The starting design was an antibody Fv modeled against bacterial large ribosomal subunit protein bL21. The structures and binding effects described here are all computational predictions, and none was measured.

Target sequence: MYAVVETGGKQYRVQEGDVIQVEKLAVNEGEVVSLDVIALGKDGKVFVGEELANVKVNAKVVSHGKGKKVIVFKYKPKKDYRRKQGHRQPYTELVIETVEG

Starting design: VH: QVQLQQSGPRLVRPSQTLSLTCAISGDFIDLAGTASSWIRQSPSRGLEWLGRTSNNGEFTNDYAVSVKSRITVNPDTSRNQFTLQLNSVTPEDTALYYCARAKLYYKGSVRLRSFYWGQGTLVTVSS VL: QSALTQPASVSGSPGQSITISCTGTSSDIGDNDDVNWYQQHPDKAPKVLLYEVSKRPSGVSSRFSGSKSGNTASLTISGLQAEDQADYHCSSETDDDETVFGGGTKLTVL

Folding the sequences together gives this model.
Amino acid sequence: MYAVVETGGKQYRVQEGDVIQVEKLAVNEGEVVSLDVIALGKDGKVFVGEELANVKVNAKVVSHGKGKKVIVFKYKPKKDYRRKQGHRQPYTELVIETVEG
Amino acid sequence: QVQLQQSGPRLVRPSQTLSLTCAISGDFIDLAGTASSWIRQSPSRGLEWLGRTSNNGEFTNDYAVSVKSRITVNPDTSRNQFTLQLNSVTPEDTALYYCARAKLYYKGSVRLRSFYWGQGTLVTVSS
Amino acid sequence: QSALTQPASVSGSPGQSITISCTGTSSDIGDNDDVNWYQQHPDKAPKVLLYEVSKRPSGVSSRFSGSKSGNTASLTISGLQAEDQADYHCSSETDDDETVFGGGTKLTVL
């Protein structure tokens, strides 16, 4: 089971336990947010529109990035990492806690 | 359970394009928080990373400098696979080619990674 | 032409502990936590034993441990077993989003 969520003008296919980095949210670390769901994939079927009425995706705010978005899951704590696109965007790292539907 | 299944030719002539496919089952190529790579292995150079396609809301590609002018890695969401194209091959491109995939996830408060490998495809480049 | 230096071979007897080294630059190893270790048996794909210097993926035995000191990362295998006989590789994720590998180490269990 997966969901497609939308935030910051981008869409993310996610499952429970997944990590995504999104446009910065005005939410404190450790808090849970509900993400806007645009599709649910379950049992080989895709649900959209009004079929999503009972679908919920909750994510925990893990951290907020400062000046740099990590695009490829690398952690480089001691390097100025400016050669990649995405360096200009503040970001929030979320963990997908639940996908209910 | 995630599995990577490789397919492609075992023999390619010099100057041609090497094309390999890695099909994913039990997972989605466009799942956010993932990276899918091509790695090759030869007796003379050992393991050599060639490139990857990563998804965090959109696909982003990175390529090794040594092959950057000749390589393309393409995700294909409709077929749930990713491909390698390596142009203008020479006998020095003879190697065992692997596809590999990494997923970043949390279990509780612990940040974890999972890793998956294809079985490998031996490609010989010769006339 | 490996960016990371490993010994070509190491050996040990069952039950012993052995350590395999992986040496690079400060940017590749010393100041970099994205160091991985791989086990590869003959005719098999590599398997990730450790990532981020010392983290084990699910299903990897605690007999495999990792550390880093200066520009050298180390893989330690405790309680050596016959099935540990394999090739061992290290890698690092560079500042340019490339993965670089060591030359590999053949472990022989005597």

The heavy chain lay across the target's strands (numbering is sequential along each chain). CDR-H1 surrounded target R13, CDR-H2 reached target K10 and Q21, and CDR-H3 covered a hydrophobic patch formed by target V19, V62 and V95. The acidic light-chain CDR-L3 met a target loop bearing K74, K76 and K79. Each variant was built on and compared with the reference, the best design up to that point.

## Variant 1: heavy-chain S54T

In silico, heavy-chain S54T raised affinity for the target. The CDR-H2 serine had made no stable contact, whereas threonine grazed target I71, and the Fv shifted. The added methyl group may have suited this hydrophobic neighbor, although so light a contact hardly explained the gain. This variant became the reference.

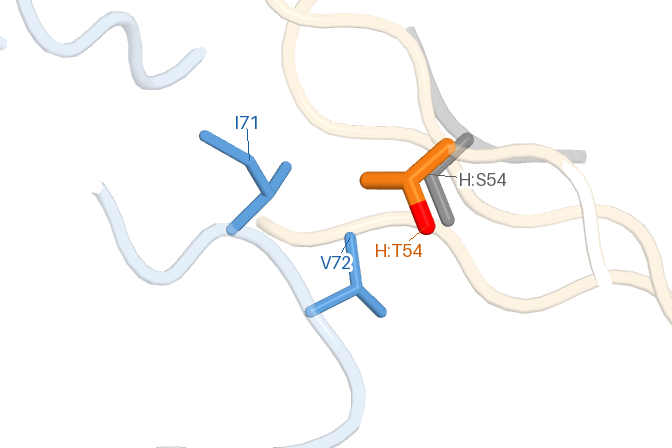
Heavy-chain S54T beside target I71 and V72, with the old side chain gray, the new one orange and target residues blue. In every panel, a dashed line is a polar contact in that particular model; the text goes by what most predictions agree on, which may be fewer bonds.

## Variant 2: heavy-chain S36Y

The predicted effect of heavy-chain S36Y on affinity was strongly detrimental. This CDR-H1 serine had no lasting contact with the target, and the tyrosine variant could not be placed reliably. The contacts therefore offered no explanation, and the reference was unchanged.

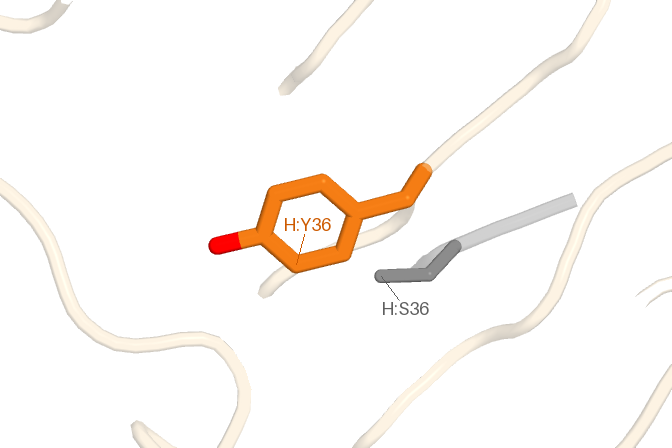
Heavy-chain S36Y, with no target residue near enough to be drawn.

## Variant 3: heavy-chain N56I

The heavy-chain N56I variant, set against the reference, was predicted to be a much weaker binder. The CDR-H2 asparagine had rested against target Q21 and hydrogen-bonded to its backbone. No dependable binding mode emerged with isoleucine, plausibly because its side chain cannot form such a bond. Asparagine was retained.

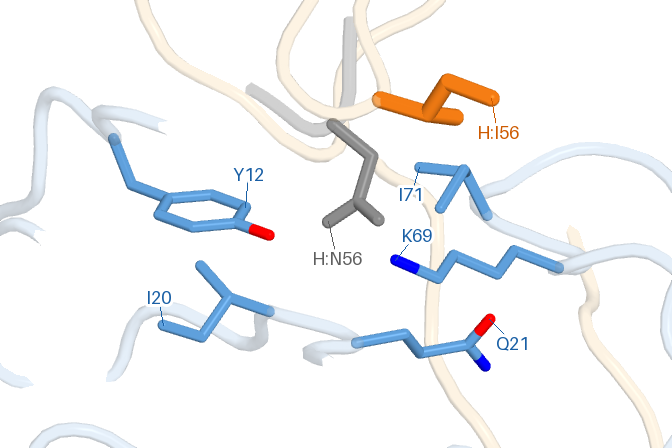
Heavy-chain N56I, overlaid on the reference pose, with target Y12, I20, Q21, K69 and I71.

## Variant 4: heavy-chain F28G

In the model, heavy-chain F28G sharply lowered affinity. The CDR-H1 phenylalanine had lain against target Y2 and R13, whose flat groups are good partners for an aromatic ring, and the glycine variant had no well-defined placement. Glycine removes that packing surface and can loosen a loop, either of which may have contributed. The edit was dropped.

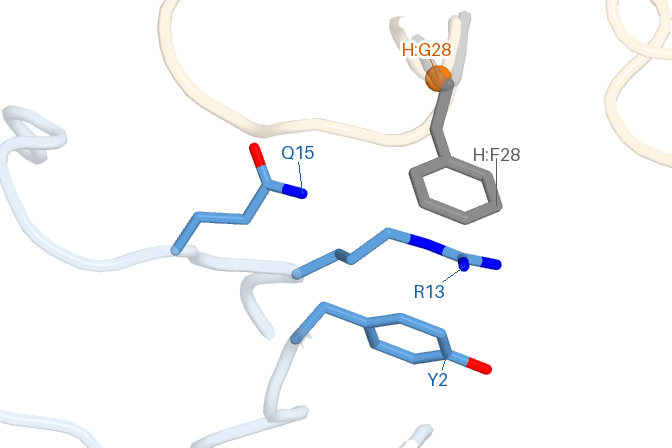
Heavy-chain F28G, overlaid on the reference pose, with target Y2, R13 and Q15.

## Variant 5: heavy-chain D30E, G57V, K103Q and Y106N

The combined effect of heavy-chain D30E, G57V, K103Q and Y106N on computed affinity was severely detrimental. In the reference heavy chain, D30 formed a salt bridge with target R13, G57 skimmed target Q11 and Y12, and K103 hydrogen-bonded to target Q15. Heavy-chain Y106, in CDR-H3, covered target V19, V62 and V95, hydrogen-bonded to target E93, and paired its backbone with that of target G17.

The edited complex could not be modeled with confidence. Replacing the ring over the valines with a small polar group was a plausible cause, but no edit was isolated and none was kept.

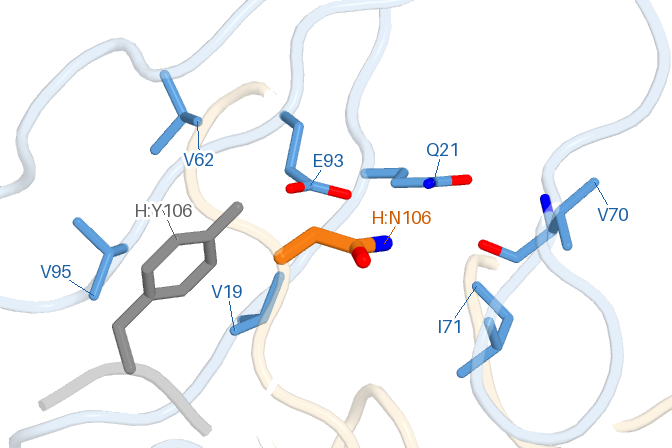
Heavy-chain Y106N, overlaid on the reference pose, with target V19, Q21, V62, V70, I71, E93 and V95.

## Variant 6: heavy-chain L31W

The heavy-chain L31W variant was a weaker predicted binder than the reference. The CDR-H1 leucine had packed against target R13 and Q15. Tryptophan kept both partners and added target Y2, but the Fv shifted. Accommodating the larger ring may have cost more elsewhere than the new contact supplied, and leucine stayed.

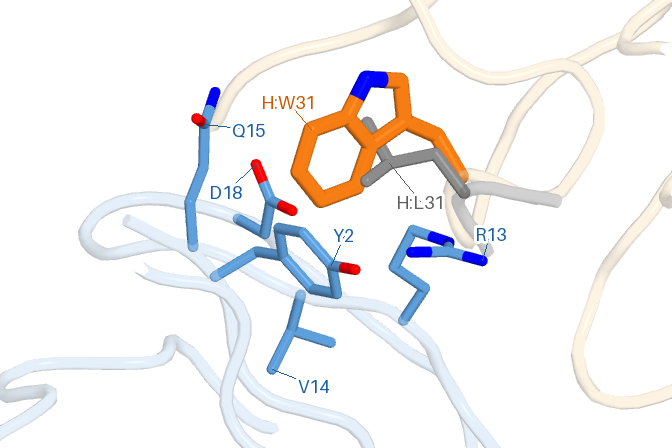
Heavy-chain L31W with target Y2, R13, V14, Q15 and D18.

## Variant 7: heavy-chain L104R

In silico, heavy-chain L104R lowered affinity for the target. The CDR-H3 leucine had sat against target V19, whereas arginine only brushed target V19 and Q21 in a shifted pose. A charged group was probably a poor substitute for leucine on this hydrophobic surface. The edit was not carried forward.

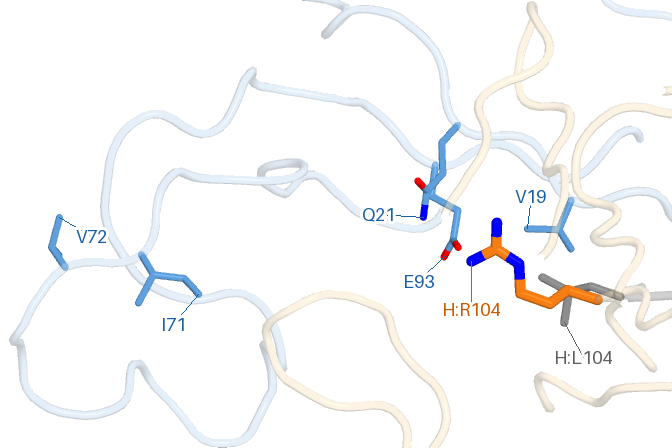
Heavy-chain L104R with target V19, Q21, I71, V72 and E93.

## Variant 8: heavy-chain T34F

The expected effect of heavy-chain T34F on affinity was highly unfavorable. The CDR-H1 threonine had made glancing contact with target I71, and with phenylalanine the position of the Fv was uncertain. A hydrophobic neighbor does not guarantee room for a ring, which may have crowded the interface or distorted the loop. Threonine was retained.

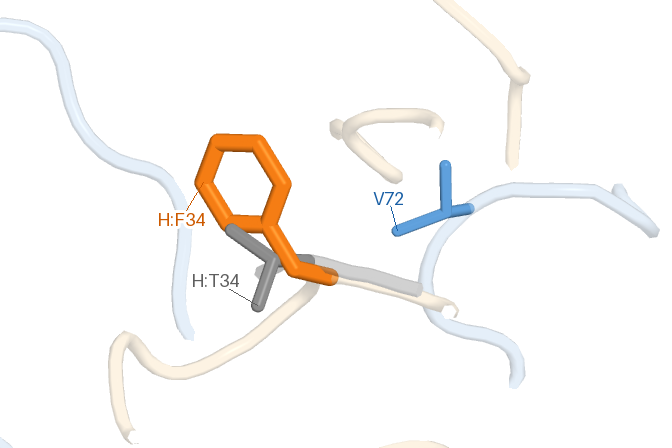
Heavy-chain T34F, overlaid on the reference pose, with target V72.

## Variant 9: heavy-chain E58W

Compared with the reference, the heavy-chain E58W variant was modeled as a far weaker binder. The CDR-H2 glutamate had formed a salt bridge with target K10, and tryptophan gave no reliable complex. Loss of the charge pair was a likely cause, perhaps compounded by bulk. The reference stood.

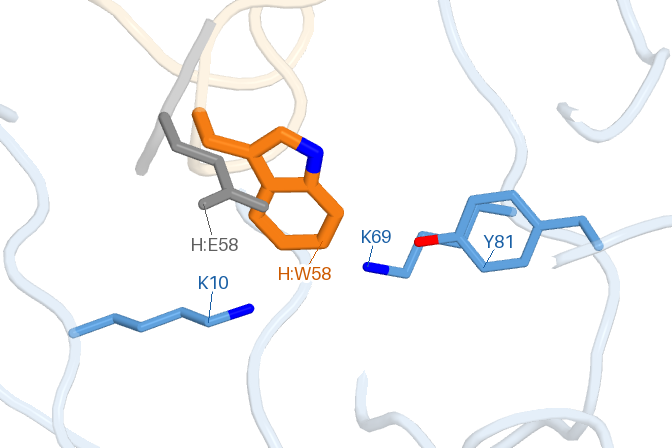
Heavy-chain E58W with target K10, K69 and Y81.

## Variant 10: heavy-chain D30Y and R111K, light-chain D33G and E93Y

In the model, heavy-chain D30Y and R111K together with light-chain D33G and E93Y lowered affinity. The Fv adopted a different pose. Heavy-chain Y30 lay against target Q11, giving up the aspartate's packing and salt bridge with target R13. In CDR-H3, heavy-chain R111 had paired with target E93, but lysine found no stable partner.

Light-chain position 93 lost its marginal contact with target K74, and light-chain position 33, in CDR-L1, had no consistent contact before or after. The lost salt bridges could account for the decline, although the edits were not separated. All were discarded.

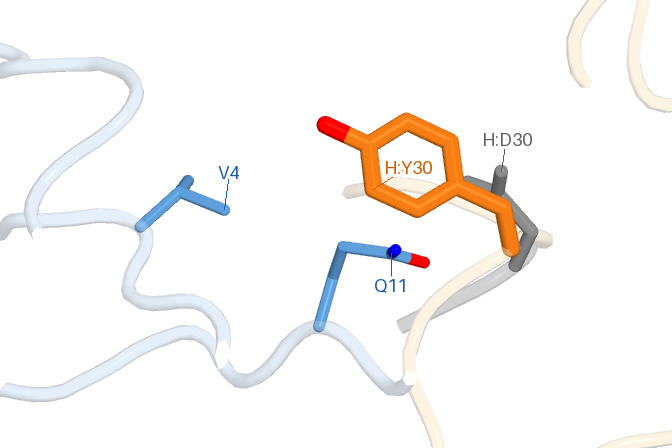
Heavy-chain D30Y with target V4 and Q11, the reference binder overlaid on the new pose.

## Variant 11: heavy-chain D30W, light-chain S27E, D31N and T94Y

The predicted effect of heavy-chain D30W with light-chain S27E, D31N and T94Y was strongly detrimental to affinity. Heavy-chain D30W removed the acidic partner of target R13. Light-chain T94 had lightly touched target K74, while light-chain S27 and D31, in CDR-L1, had no persistent contacts. No trustworthy pose was obtained, so the lost salt bridge remained only one candidate explanation. The reference was unchanged.

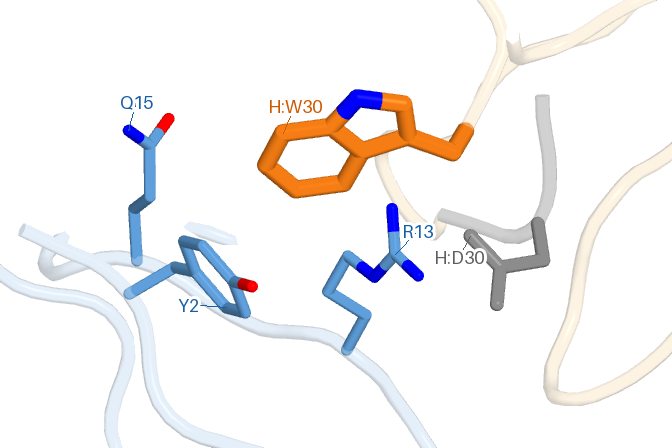
Heavy-chain D30W with target Y2, R13 and Q15.

## Variant 12: heavy-chain D30T, N55A and R113K, light-chain D34Y

The variant carrying heavy-chain D30T, N55A and R113K and light-chain D34Y was predicted to bind much more weakly than the reference. Threonine could not reproduce the charge pairing of heavy-chain D30 with target R13, and light-chain D34Y removed a CDR-L1 acid that had grazed target K74. Heavy-chain N55 (CDR-H2) and R113 (CDR-H3) had no stable contacts in the reference. The Fv could not be positioned with confidence, possibly because of poorer charge complementarity, and the variant was set aside.

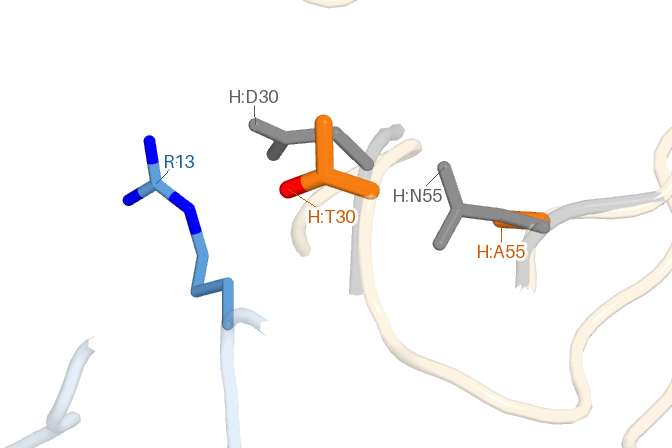
Heavy-chain D30T and N55A, overlaid on the reference pose, with target R13.

## Variant 13: heavy-chain T54N

In silico, heavy-chain T54N reduced affinity for the target. Threonine had brushed target I71, and asparagine reached target I71, V72 and F73, but only faintly. Threonine thus outranked both serine and asparagine at this CDR-H2 position, perhaps because its methyl-bearing, branched side chain better matched the nonpolar stretch. It was retained.

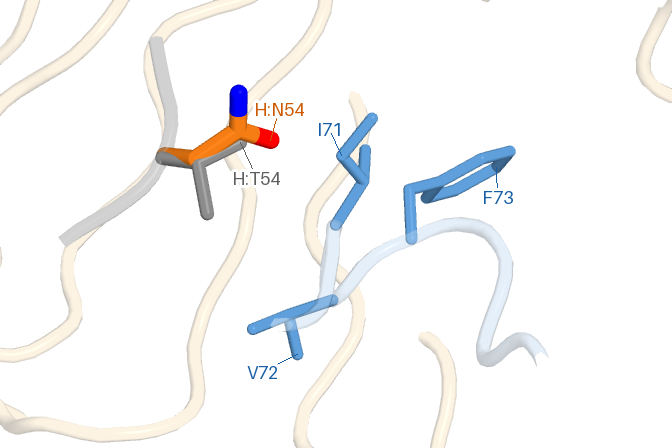
Heavy-chain T54N with target I71, V72 and F73.

## Variant 14: heavy-chain G57F, K103E and R111K, light-chain E93V

The computed effect on affinity of heavy-chain G57F, K103E and R111K with light-chain E93V was severely detrimental. In the heavy chain, G57F placed a ring where CDR-H2 approached target Q11 and Y12, K103E reversed the charge of the CDR-H3 residue bonded to target Q15, and R111K shortened the partner of target E93. The light-chain edit removed an acid near target K74. No clear binding mode emerged, and crowding could not be distinguished from lost polar interactions. None of the edits was kept.

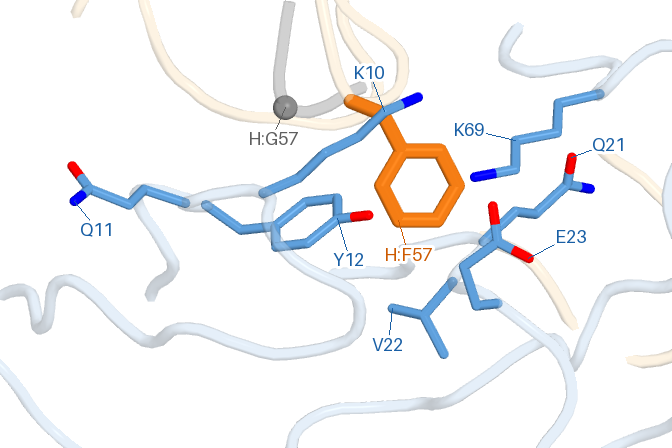
Heavy-chain G57F, overlaid on the reference pose, with target K10, Q11, Y12, Q21, V22, E23 and K69.

## Variant 15: heavy-chain S36Y, N55A, S109N and R113K

The variant with heavy-chain S36Y, N55A, S109N and R113K, set against the reference, was predicted to be a much stronger binder. None of the replaced residues had a stable target contact in the reference. Afterward, in CDR-H3, heavy-chain K113 packed against target V72, plausibly through its aliphatic stem, and heavy-chain N109 just reached target K60. Heavy-chain Y36 and A55 still lacked lasting contacts.

These modest additions did not fully explain so large a gain, and no single edit could be credited. S36Y had fared very poorly alone, as had the combination containing N55A and R113K, suggesting that the surrounding sequence mattered. All four edits were carried forward.

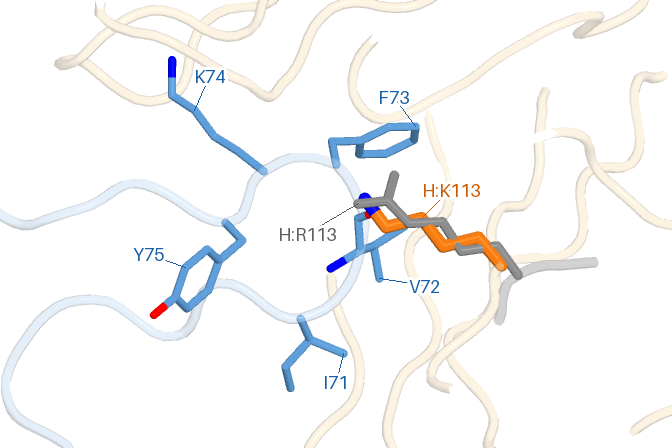
Heavy-chain R113K with target I71, V72, F73, K74 and Y75.

## Final design and target preferences

Variant 15 was the best design overall, differing from the start by heavy-chain S36Y, S54T, N55A, S109N and R113K. Its predicted binding was far stronger than that of the starting design, and its interface was modeled with moderate confidence.

Final design: VH: QVQLQQSGPRLVRPSQTLSLTCAISGDFIDLAGTAYSWIRQSPSRGLEWLGRTTANGEFTNDYAVSVKSRITVNPDTSRNQFTLQLNSVTPEDTALYYCARAKLYYKGNVRLKSFYWGQGTLVTVSS VL: QSALTQPASVSGSPGQSITISCTGTSSDIGDNDDVNWYQQHPDKAPKVLLYEVSKRPSGVSSRFSGSKSGNTASLTISGLQAEDQADYHCSSETDDDETVFGGGTKLTVL

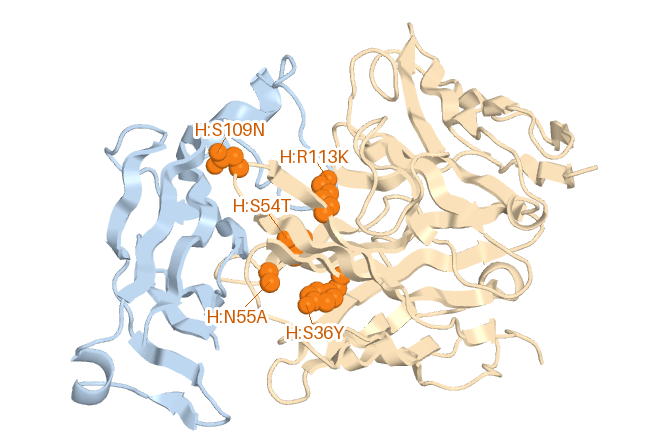
The final complex, with the target pale blue, the binder pale orange and side chains that differ from the start as orange spheres.

The predictions favored a heavy chain that combined backbone pairing with close-fitting nonpolar side chains. Heavy-chain A32 and Y106 made backbone hydrogen bonds with target R13 and G17, respectively. Aromatic rings at heavy-chain 28 and 106 covered target Y2 and R13 and the valine patch, while leucines at heavy-chain 31 and 104 packed alongside. In CDR-H2, threonine was preferred at 54, as was an asparagine at 56 able to bond to the backbone of target Q21.

Complementary charges surrounded this packing. Heavy-chain D30, E58, K103 and R111 paired with target R13, K10, D18 and E93, respectively, and light-chain D95 and D97 with target K79 and K68. Of these binder residues, only heavy-chain E58 was edited alone. Light-chain E93 and heavy-chain K113 held the target's loop at K74 and V72.

The predictions argued against removing the ring at heavy-chain 28, replacing the polar groups at 56 or 58 with hydrophobic ones, placing arginine at 104, or introducing large rings at 31 or 34. Every combination that replaced heavy-chain D30 also ranked lower. They favored preserving these contacts and adopting heavy-chain Y36, A55, N109 and K113 as a set.